# Antibody Fv against dodecin: heavy and light chain mutations

The target is dodecin, from the Terrabacteria group.

Target sequence: MHVKVIELVGSSSSNWKDAVQAAVTEASKEIPNISGVEVLNLTANVKNGKITEFKANVKIAYTDHPADI

Starting antibody Fv, heavy and light chains, each numbered sequentially: VH: EVQLVESGAEVKKPGASVKVSCKASGYPFRLSAMHWVRQAPGQRLEWMGWINNRSGSTKYSQKFQDRVTITRDTSASTAYMELSSLRSEDTAIYYCARDQLVFSVSGSPKFAGRLDYWGQGTLVTVSS VL: QSALTQPASVSGSPGQSITISCTGTSSDIGGYNSVSWFQQHPGKAPKLMLYDVSTRASGVSSRFSGSKSGNTASLTISGLQAEDEADYYCSSLTDDGKLVFGGGTKLTVL

In silico complex, binder last:
């Protein structure tokens, strides 16, 4: 079994959960066998005391190995 | 392992064009961005522009906008930077640098601004 | 877009802490948490040290830390070592969707 990982960044104007979901959703368009996601850190852009963008750095796990049987 | 391998050094005459390639390996190229950054001898780093490898969309520094073209070939996992109308002050090392895209539920992806892996640099010398 | 302002040089002795500043405007450093720091040894490509203001890149020593206040980001190197002698650059996203670098700082370890 060969688990591979990639790091992606997601963002949302609303909350960090949606930022994580955006990264997973876009990764799933290129990677059919996503098995998990790890949130590495959560950050935000701030202007005038308001959060303008929620960002999530994530590590996405996937497998591509029928040969691992 | 993530690798960015740039094309070899170039010697050009004023008025010519140069096209530098940057072949990426070890990651999903279509989920990433590429920046081009140059550094003249003894000078600072200078951002030239970027490409969204997924869409092919670009944005350039105002300084280079009229002379630079950044492209990519997703099937070859390769980004390209072409600089036209070369002058002696364009003598520099040209780097490609990978970035992550920032994905959102709406809007076009932007770059994260990390530049976490760099090519080895391509020396372009412009001389008469 | 003008380069972000960094001191031209900074020096320190082995074991000391030093801080390199990077000053921009509300349209870059002040508005975005997308500040990165790069180390460049002579003849080498830049190496990412920190991103998102304070996050260390993989394999980077905890001696390197970052912060931001208003329009100024800071890189702090504690426990200074000879190998830290290099050029250091900051970068930031800008309001117009571009990237800007600082002018660079030469760190000398005496």
């Amino acid at each position: 079994m060969h688990v591979k990982v990639i790091e992606l960044v997601g963002s949302s104007s609303s909350n960090w959960k949606d930022a994580v979901q955006a990264a997973v959703t876009e990764a799933s368009k290129e990677i059919p066998n996503i098995s998990g996601v790890e949130v590495l850190n959560l950050t935000a852009n701030v202007k005038n005391g308001k959060i303008t963008e929620f960002k999530a750095n994530v590590k996405i796990a996937y497998t591509d190995h029928p040969a691992d049987i | 392992e993530v690798q960015l391998v740039e094309s070899g050094a170039e010697v050009k005459k004023p008025g010519a064009s140069v096209k530098v390639s940057c072949k990426a390996s070890g990651y999903p190229f279509r989920l990433s961005a590429m920046h081009w950054v140059r550094q003249a001898p003894g000078q600072r780093l200078e951002w030239m522009g970027w490409i969204n490898n997924r869409s092919g969309s670009t944005k350039y520094s105002q300084k280079f906008q009229d002379r630079v073209t950044i492209t990519r070939d997703t099937s070859a996992s390769t980004a390209y930077m072409e600089l036209s109308s070369l002058r002696s002050e364009d003598t520099a090392i040209y780097y490609c640098a990978r970035d992550q895209l920032v994905f959102s539920v709406s809007g076009s992806p932007k770059f994260a601004g990390r530049l976490d892996y760099w090519g080895q640099g391509t020396l372009v010398t412009v001389s008469s | 877009q003008s380069a972000l302002t960094q001191p031209a040089s900074v020096s320190g002795s082995p074991g000391q802490s030093i801080t390199i500043s990077c000053t921009g405007t509300s349209s870059d450093i002040g508005g975005y948490n997308s500040v990165s720091w790069f180390q460049q040894h002579p003849g080498k490509a830049p190496k990412l040290m920190l991103y998102d203001v304070s996050t260390r890149a993989s394999g980077v020593s905890s001696r390197f830390s970052g912060s931001k206040s208003g329009n100024t980001a800071s890189l702090t190197i504690s426990g200074l070592q000879a190998e830290d002698e290099a050029d250091y650059y900051c970068s930031s996203l800008t309001d117009d969707g571009k990237l800007v670098f600082g002018g660079g700082t030469k760190l000398t370890v005496l």

Everything below, structures and changes in binding alike, is predicted by computation, not measured.

## Round 1: heavy Val102Ile

Heavy Val102, in CDR-H3, sits against target Val9 and Ser11. The mutation lengthens its side chain slightly.

Predicted binding is essentially unchanged, so the starting design stays the current lead. Ile102 keeps Val9 but loses Ser11, and two light-chain contacts also drop out: Ser34 with target Lys55 and Asp95 with target Lys47. Swapping one small hydrophobic side chain for a similar one probably alters little here.

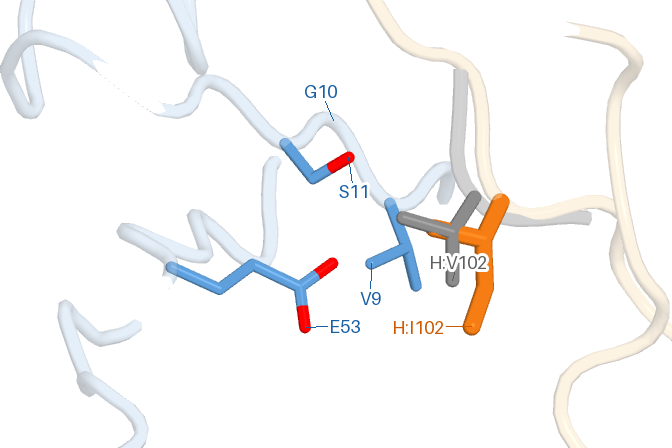
Close-up of heavy Val102Ile, with the old side chain in gray, the new one in orange and target Val9, Gly10, Ser11 and Glu53 in blue. Each close-up shows one of several predicted models, with close polar atoms joined by dashes; the description keeps to bonds found in a majority of the models.

## Round 2: light Tyr32Met

In CDR-L1, light Tyr32 makes only slight contact with target Asn45 and Lys47. Methionine removes the aromatic ring and the hydroxyl.

The current lead stays in place, as predicted binding is about the same. Met32 has no lasting contact with the target, while heavy Leu31 gains one with target Ala27. The tyrosine seems to contribute little in this design, so little is lost with it.

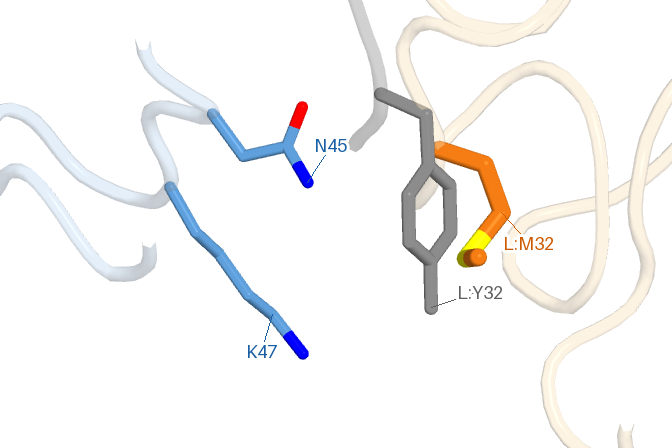
Close-up of light Tyr32Met beside target Asn45 and Lys47.

## Round 3: heavy Phe103Gln + light Gly31Phe + light Asn33Ser

Heavy Phe103, in CDR-H3, lies against target Glu26, and its backbone hydrogen-bonds with the backbone of target Val9 and Ser11. In CDR-L1, light Gly31 brushes target Asn45, Val46 and Lys47. Light Asn33 makes two hydrogen bonds, one from its side chain to the backbone of target Ala44 and one from its own backbone to target Asn45.

Together, the three mutations reduce predicted binding, and none is kept. Gln103 retains the backbone pairing and touches target Val9, Ala23 and Glu26. Phe31 finds no stable partner, and Ser33 loses both hydrogen bonds, keeping only a light touch on target Lys55. Those lost bonds may account for part of the drop, but the round can't separate the three changes.

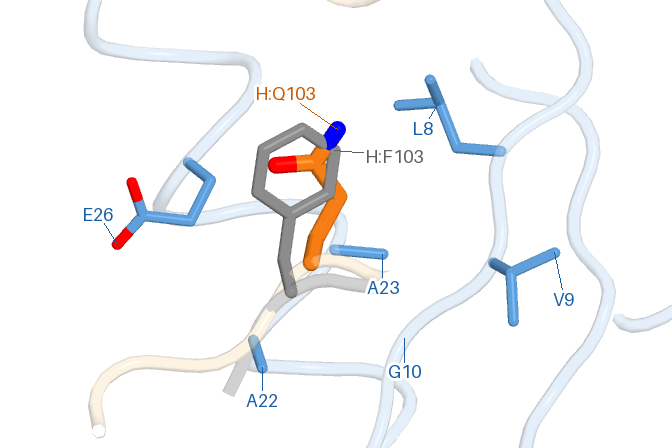
Close-up of heavy Phe103Gln with target Leu8, Val9, Gly10, Ala22, Ala23 and Glu26.

## Round 4: light Asn33Thr

This mutation returns to light Asn33, with its hydrogen bonds to target Ala44 and Asn45, and tries threonine alone.

Predicted binding is improved, and Thr33 enters the current lead. Its backbone still bonds to target Asn45, and its side chain now hydrogen-bonds to target Asn45 and Lys55, in exchange for the bond to Ala44. A small hydroxyl-bearing side chain appears to suit this polar patch.

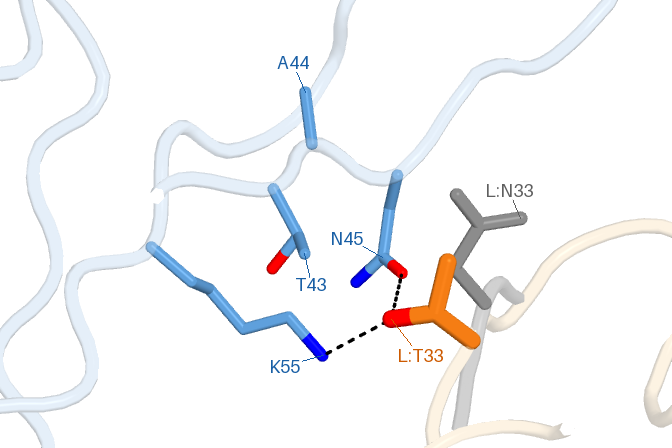
Close-up of light Asn33Thr with target Thr43, Ala44, Asn45 and Lys55.

## Round 5: heavy Arg30Thr + heavy Val102Phe + light Gly31Asp

Heavy Arg30, in CDR-H1, forms a salt bridge with target Glu30. Heavy Val102 rests on target Val9, and light Gly31 lightly touches target Asn45, Val46 and Lys47.

The combination sharply reduces predicted binding, so the current lead is untouched. None of the three new residues is placed reliably by the model, which leaves no contacts to interpret. Losing the positive charge opposite Glu30 is a plausible contributor, though the mutations aren't tested separately.

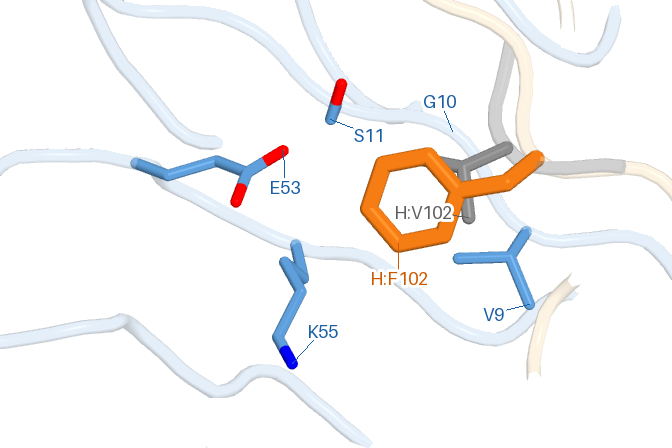
Close-up of heavy Val102Phe with target Val9, Gly10, Ser11, Glu53 and Lys55.

## Round 6: heavy Val105Asp

Heavy Val105, in CDR-H3, has only marginal contact with target Ser11, Asp18 and Ala22. Aspartate replaces a hydrophobic side chain with a charged one.

With Asp105, predicted binding is improved, and the mutation joins the current lead. The residue pairs backbone to backbone with target Ser11 and hydrogen-bonds to target Ser12. Elsewhere, heavy Arg54 now touches target Glu30. A polar side chain likely suits the serines better than valine does, apparently enough to offset the like charge of nearby target Asp18.

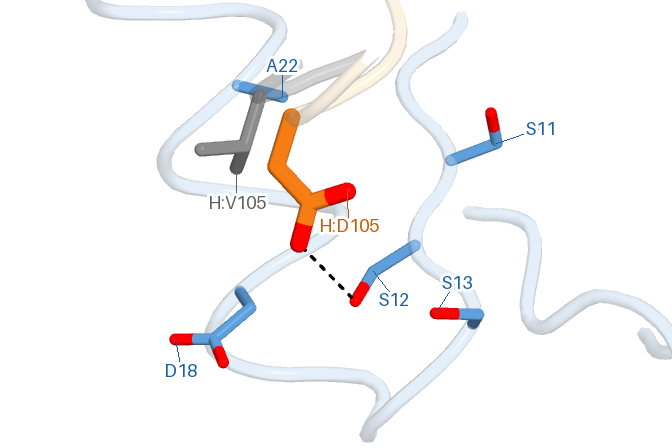
Close-up of heavy Val105Asp with target Ser11, Ser12, Ser13, Asp18 and Ala22.

## Round 7: heavy Phe103Tyr

Heavy Phe103 now lies against target Leu8 and Glu26, with its backbone still paired to target Val9 and Ser11. Tyrosine keeps the ring and adds a hydroxyl.

Predicted binding is reduced, and phenylalanine stays in the current lead. Tyr103 reproduces every one of those contacts; the only listed loss is between heavy Arg54 and target Glu30. The contacts don't really explain the drop, though an added polar group beside Leu8 may carry a cost.

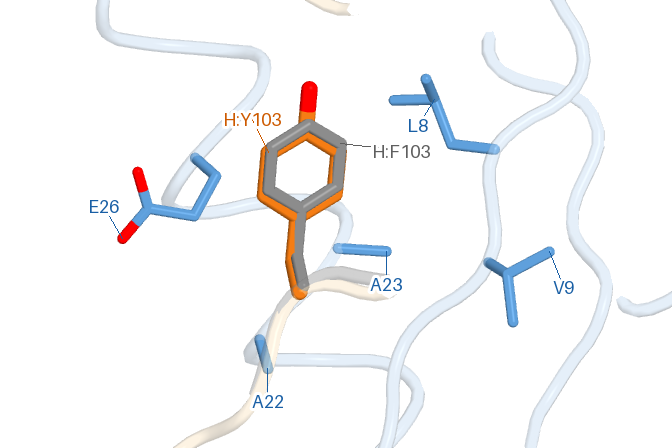
Close-up of heavy Phe103Tyr with target Leu8, Val9, Ala22, Ala23 and Glu26.

## Round 8: heavy Val102Tyr

Heavy Val102 still sits against target Val9. Here it alone changes, to a large aromatic residue.

The result is a sharp reduction in predicted binding, and the current lead keeps valine. Tyr102 actually touches more of the target, reaching Val9, Ser11 and Lys55. Meanwhile, heavy Arg54 loses target Glu30 and light Tyr32 loses target Lys47. The likely problem is bulk: the large side chain may disturb its surroundings more than its new contacts repay.

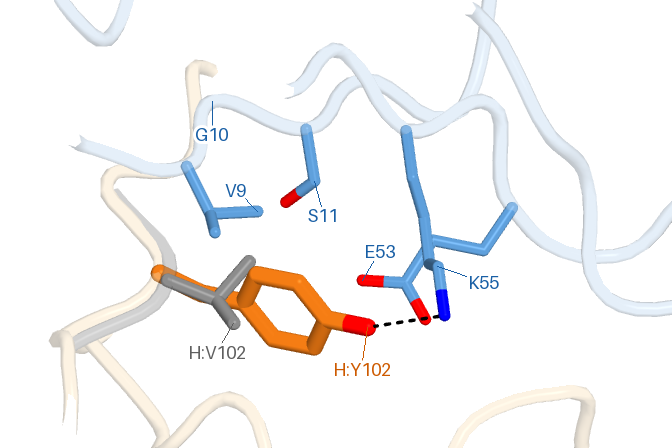
Close-up of heavy Val102Tyr with target Val9, Gly10, Ser11, Glu53 and Lys55.

## Round 9: heavy Gln100Glu + heavy Ser104Leu + light Asp95Phe

In CDR-H3, the side chain of heavy Gln100 hydrogen-bonds to the backbone of target Glu7, and heavy Ser104 skims target Ser11 and Ala22. Light Asp95, in CDR-L3, forms a salt bridge with target Lys47.

Predicted binding falls sharply, and the current lead stands. The model gives no dependable placement for any of the new residues. Unfavorable charge changes may be involved, since Glu100 puts a negative charge near Glu7 and Phe95 removes one opposite Lys47, but the shares can't be assigned.

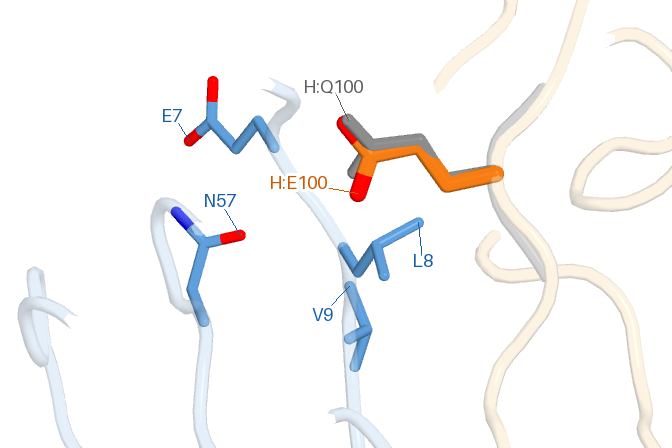
Close-up of heavy Gln100Glu with target Glu7, Leu8, Val9 and Asn57.

## Round 10: light Tyr32Thr + light Asp52Glu + light Asp95Phe

Light Tyr32 now lies against target Lys47, which also forms a salt bridge with light Asp95. Light Asp52, in CDR-L2, hydrogen-bonds to target Asn57.

This set gives reduced predicted binding and is not adopted into the current lead. Thr32 only grazes target Asn45 and Lys55, and Phe95 has no settled contact. Glu52 does gain a hydrogen bond to target Thr43 and a salt bridge with target Lys55. Losing the negative charge opposite Lys47 probably hurts, although three changes are mixed here.

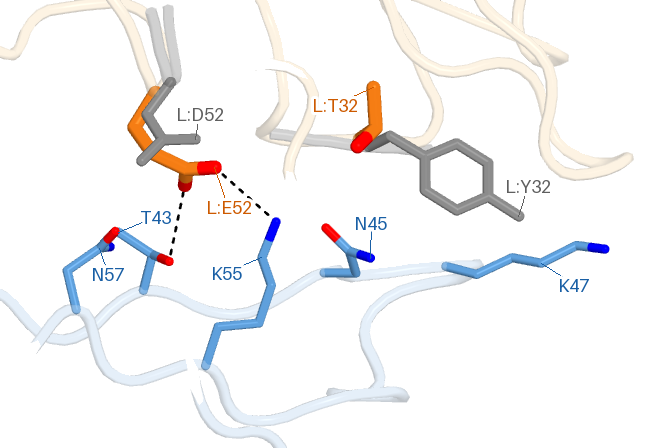
Close-up of light Tyr32Thr and Asp52Glu with target Thr43, Asn45, Lys47, Lys55 and Asn57.

## Round 11: heavy Ala112Asn

Heavy Ala112, late in CDR-H3, just reaches target Val9. Asparagine is larger and polar.

Predicted binding is improved, making Asn112 part of the current lead. It lies against target Val9 and hydrogen-bonds to target Lys55, while light Thr33 gives up its own bond to that lysine. The gain plausibly comes from an amide that can hydrogen-bond where alanine's methyl group cannot.

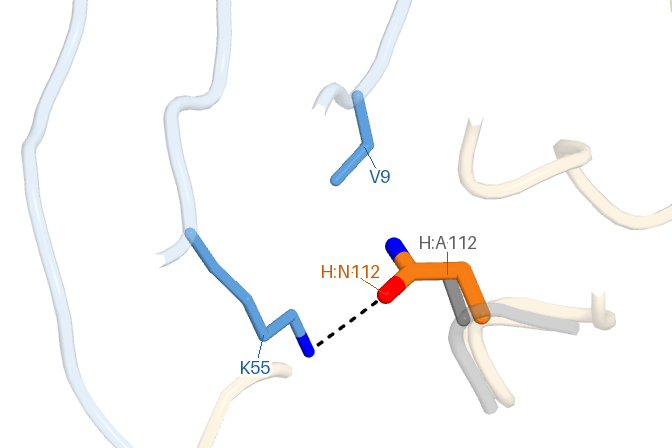
Close-up of heavy Ala112Asn with target Val9 and Lys55.

## Round 12: light Tyr51His

Light Tyr51 is a framework residue with faint contact to target Glu7 and Asn57.

Histidine leaves predicted binding unchanged, and the current lead keeps tyrosine. His51 has no persistent contact with the target. There was little interaction to lose, which fits the flat result.

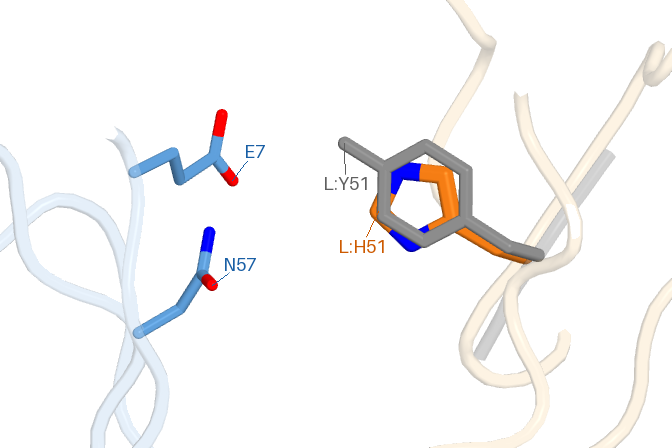
Close-up of light Tyr51His with target Glu7 and Asn57.

## Round 13: heavy Phe103Leu

Heavy Phe103 lies against target Glu26, with its backbone paired to Val9 and Ser11. Leucine is hydrophobic but not aromatic.

No real change in predicted binding follows, so phenylalanine remains in the current lead. Leu103 touches target Leu8, Ala23 and Glu26 and keeps the backbone pairing. Heavy Leu31 gains target Leu8, but heavy Asp105 loses its contacts with Ser11 and Ser12. Keeping a hydrophobic side chain may be what preserves binding here.

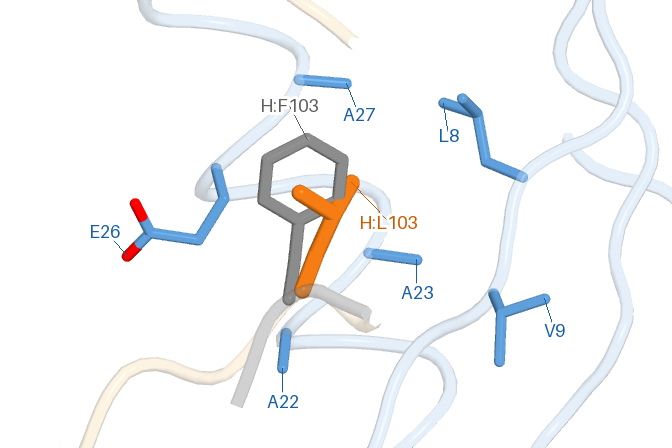
Close-up of heavy Phe103Leu with target Leu8, Val9, Ala22, Ala23, Glu26 and Ala27.

## Round 14: heavy Pro28Ile + heavy Lys110Tyr + light Thr55Ile

Heavy Pro28, in CDR-H1, rests on target Ile6. Heavy Lys110, in CDR-H3, forms a salt bridge with target Glu53, and light Thr55, in CDR-L2, has no steady partner.

As a set, the mutations give improved predicted binding, and all three enter the current lead. Ile28 touches both target Ile6 and Ile31, Tyr110 hydrogen-bonds to Glu53 and lies against it, and Ile55 meets target Asn41. Light Asp52 gains a salt bridge with target Lys55, while heavy Gln100 loses its bond to the Glu7 backbone. Added hydrophobic contact at Ile28 may help, but no single mutation can take the credit.

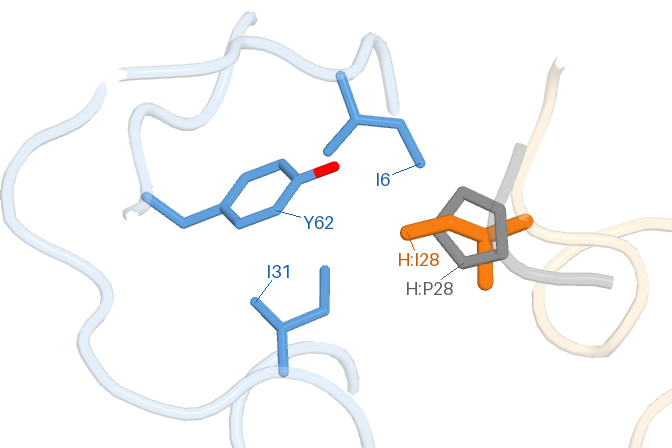
Close-up of heavy Pro28Ile with target Ile6, Ile31 and Tyr62.

## Round 15: heavy Gly107Ser

Heavy Gly107, in CDR-H3, has no stable contact with the target.

Serine has none either, and predicted binding is unchanged. The current lead keeps glycine. A small change away from the target would be expected to matter little.

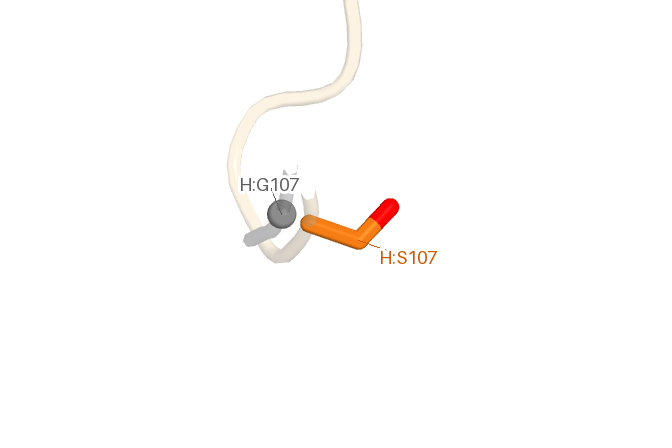
Close-up of heavy Gly107Ser, with no target residue close enough to be drawn.

## The overall best design

The best design is the lead from round 14. It carries heavy Pro28Ile, Val105Asp, Lys110Tyr and Ala112Asn, plus light Asn33Thr and Thr55Ile. Its predicted binding is much improved over the start.

Final antibody Fv, heavy and light chains: VH: EVQLVESGAEVKKPGASVKVSCKASGYIFRLSAMHWVRQAPGQRLEWMGWINNRSGSTKYSQKFQDRVTITRDTSASTAYMELSSLRSEDTAIYYCARDQLVFSDSGSPYFNGRLDYWGQGTLVTVSS VL: QSALTQPASVSGSPGQSITISCTGTSSDIGGYTSVSWFQQHPGKAPKLMLYDVSIRASGVSSRFSGSKSGNTASLTISGLQAEDEADYYCSSLTDDGKLVFGGGTKLTVL

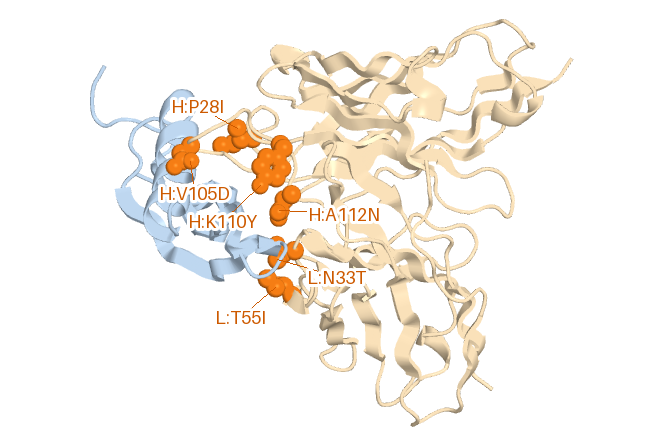
The whole final complex, with the target in pale blue, the binder in pale orange and the side chains that differ from the start as orange spheres.

## What this target wants from a binder

The predictions favor a compact hydrophobic center in CDR-H3, with charged and polar contacts around it. At heavy 102, beside target Val9, valine and isoleucine are equivalent, while tyrosine alone is strongly unfavorable; phenylalanine also appears in a losing combination. At heavy 103, phenylalanine and leucine do equally well and tyrosine does worse. Glutamine loses there too, but only alongside other changes.

Polar side chains do best where the target offers polar partners. The clearest cases, each tested alone, are heavy Asp105 near Ser11 and Ser12, heavy Asn112 near Lys55, and light Thr33 near Asn45 and Lys55.

Charge should complement the target. Heavy Arg30 and Arg54 face target Glu26 and Glu30, and light Asp95 faces Lys47. Replacing Arg30 or Asp95 occurs only in losing combinations, so keeping them is sensible but not proven necessary. At the edges, heavy Ile28, heavy Tyr110 and light Ile55 are favored as a group, with their separate value unknown.

The main things to avoid are large aromatics at heavy 102 and added polarity at heavy 103. Changes at light Tyr51 and heavy Gly107, which have little or no contact with the target, offer no predicted gain in the versions tried.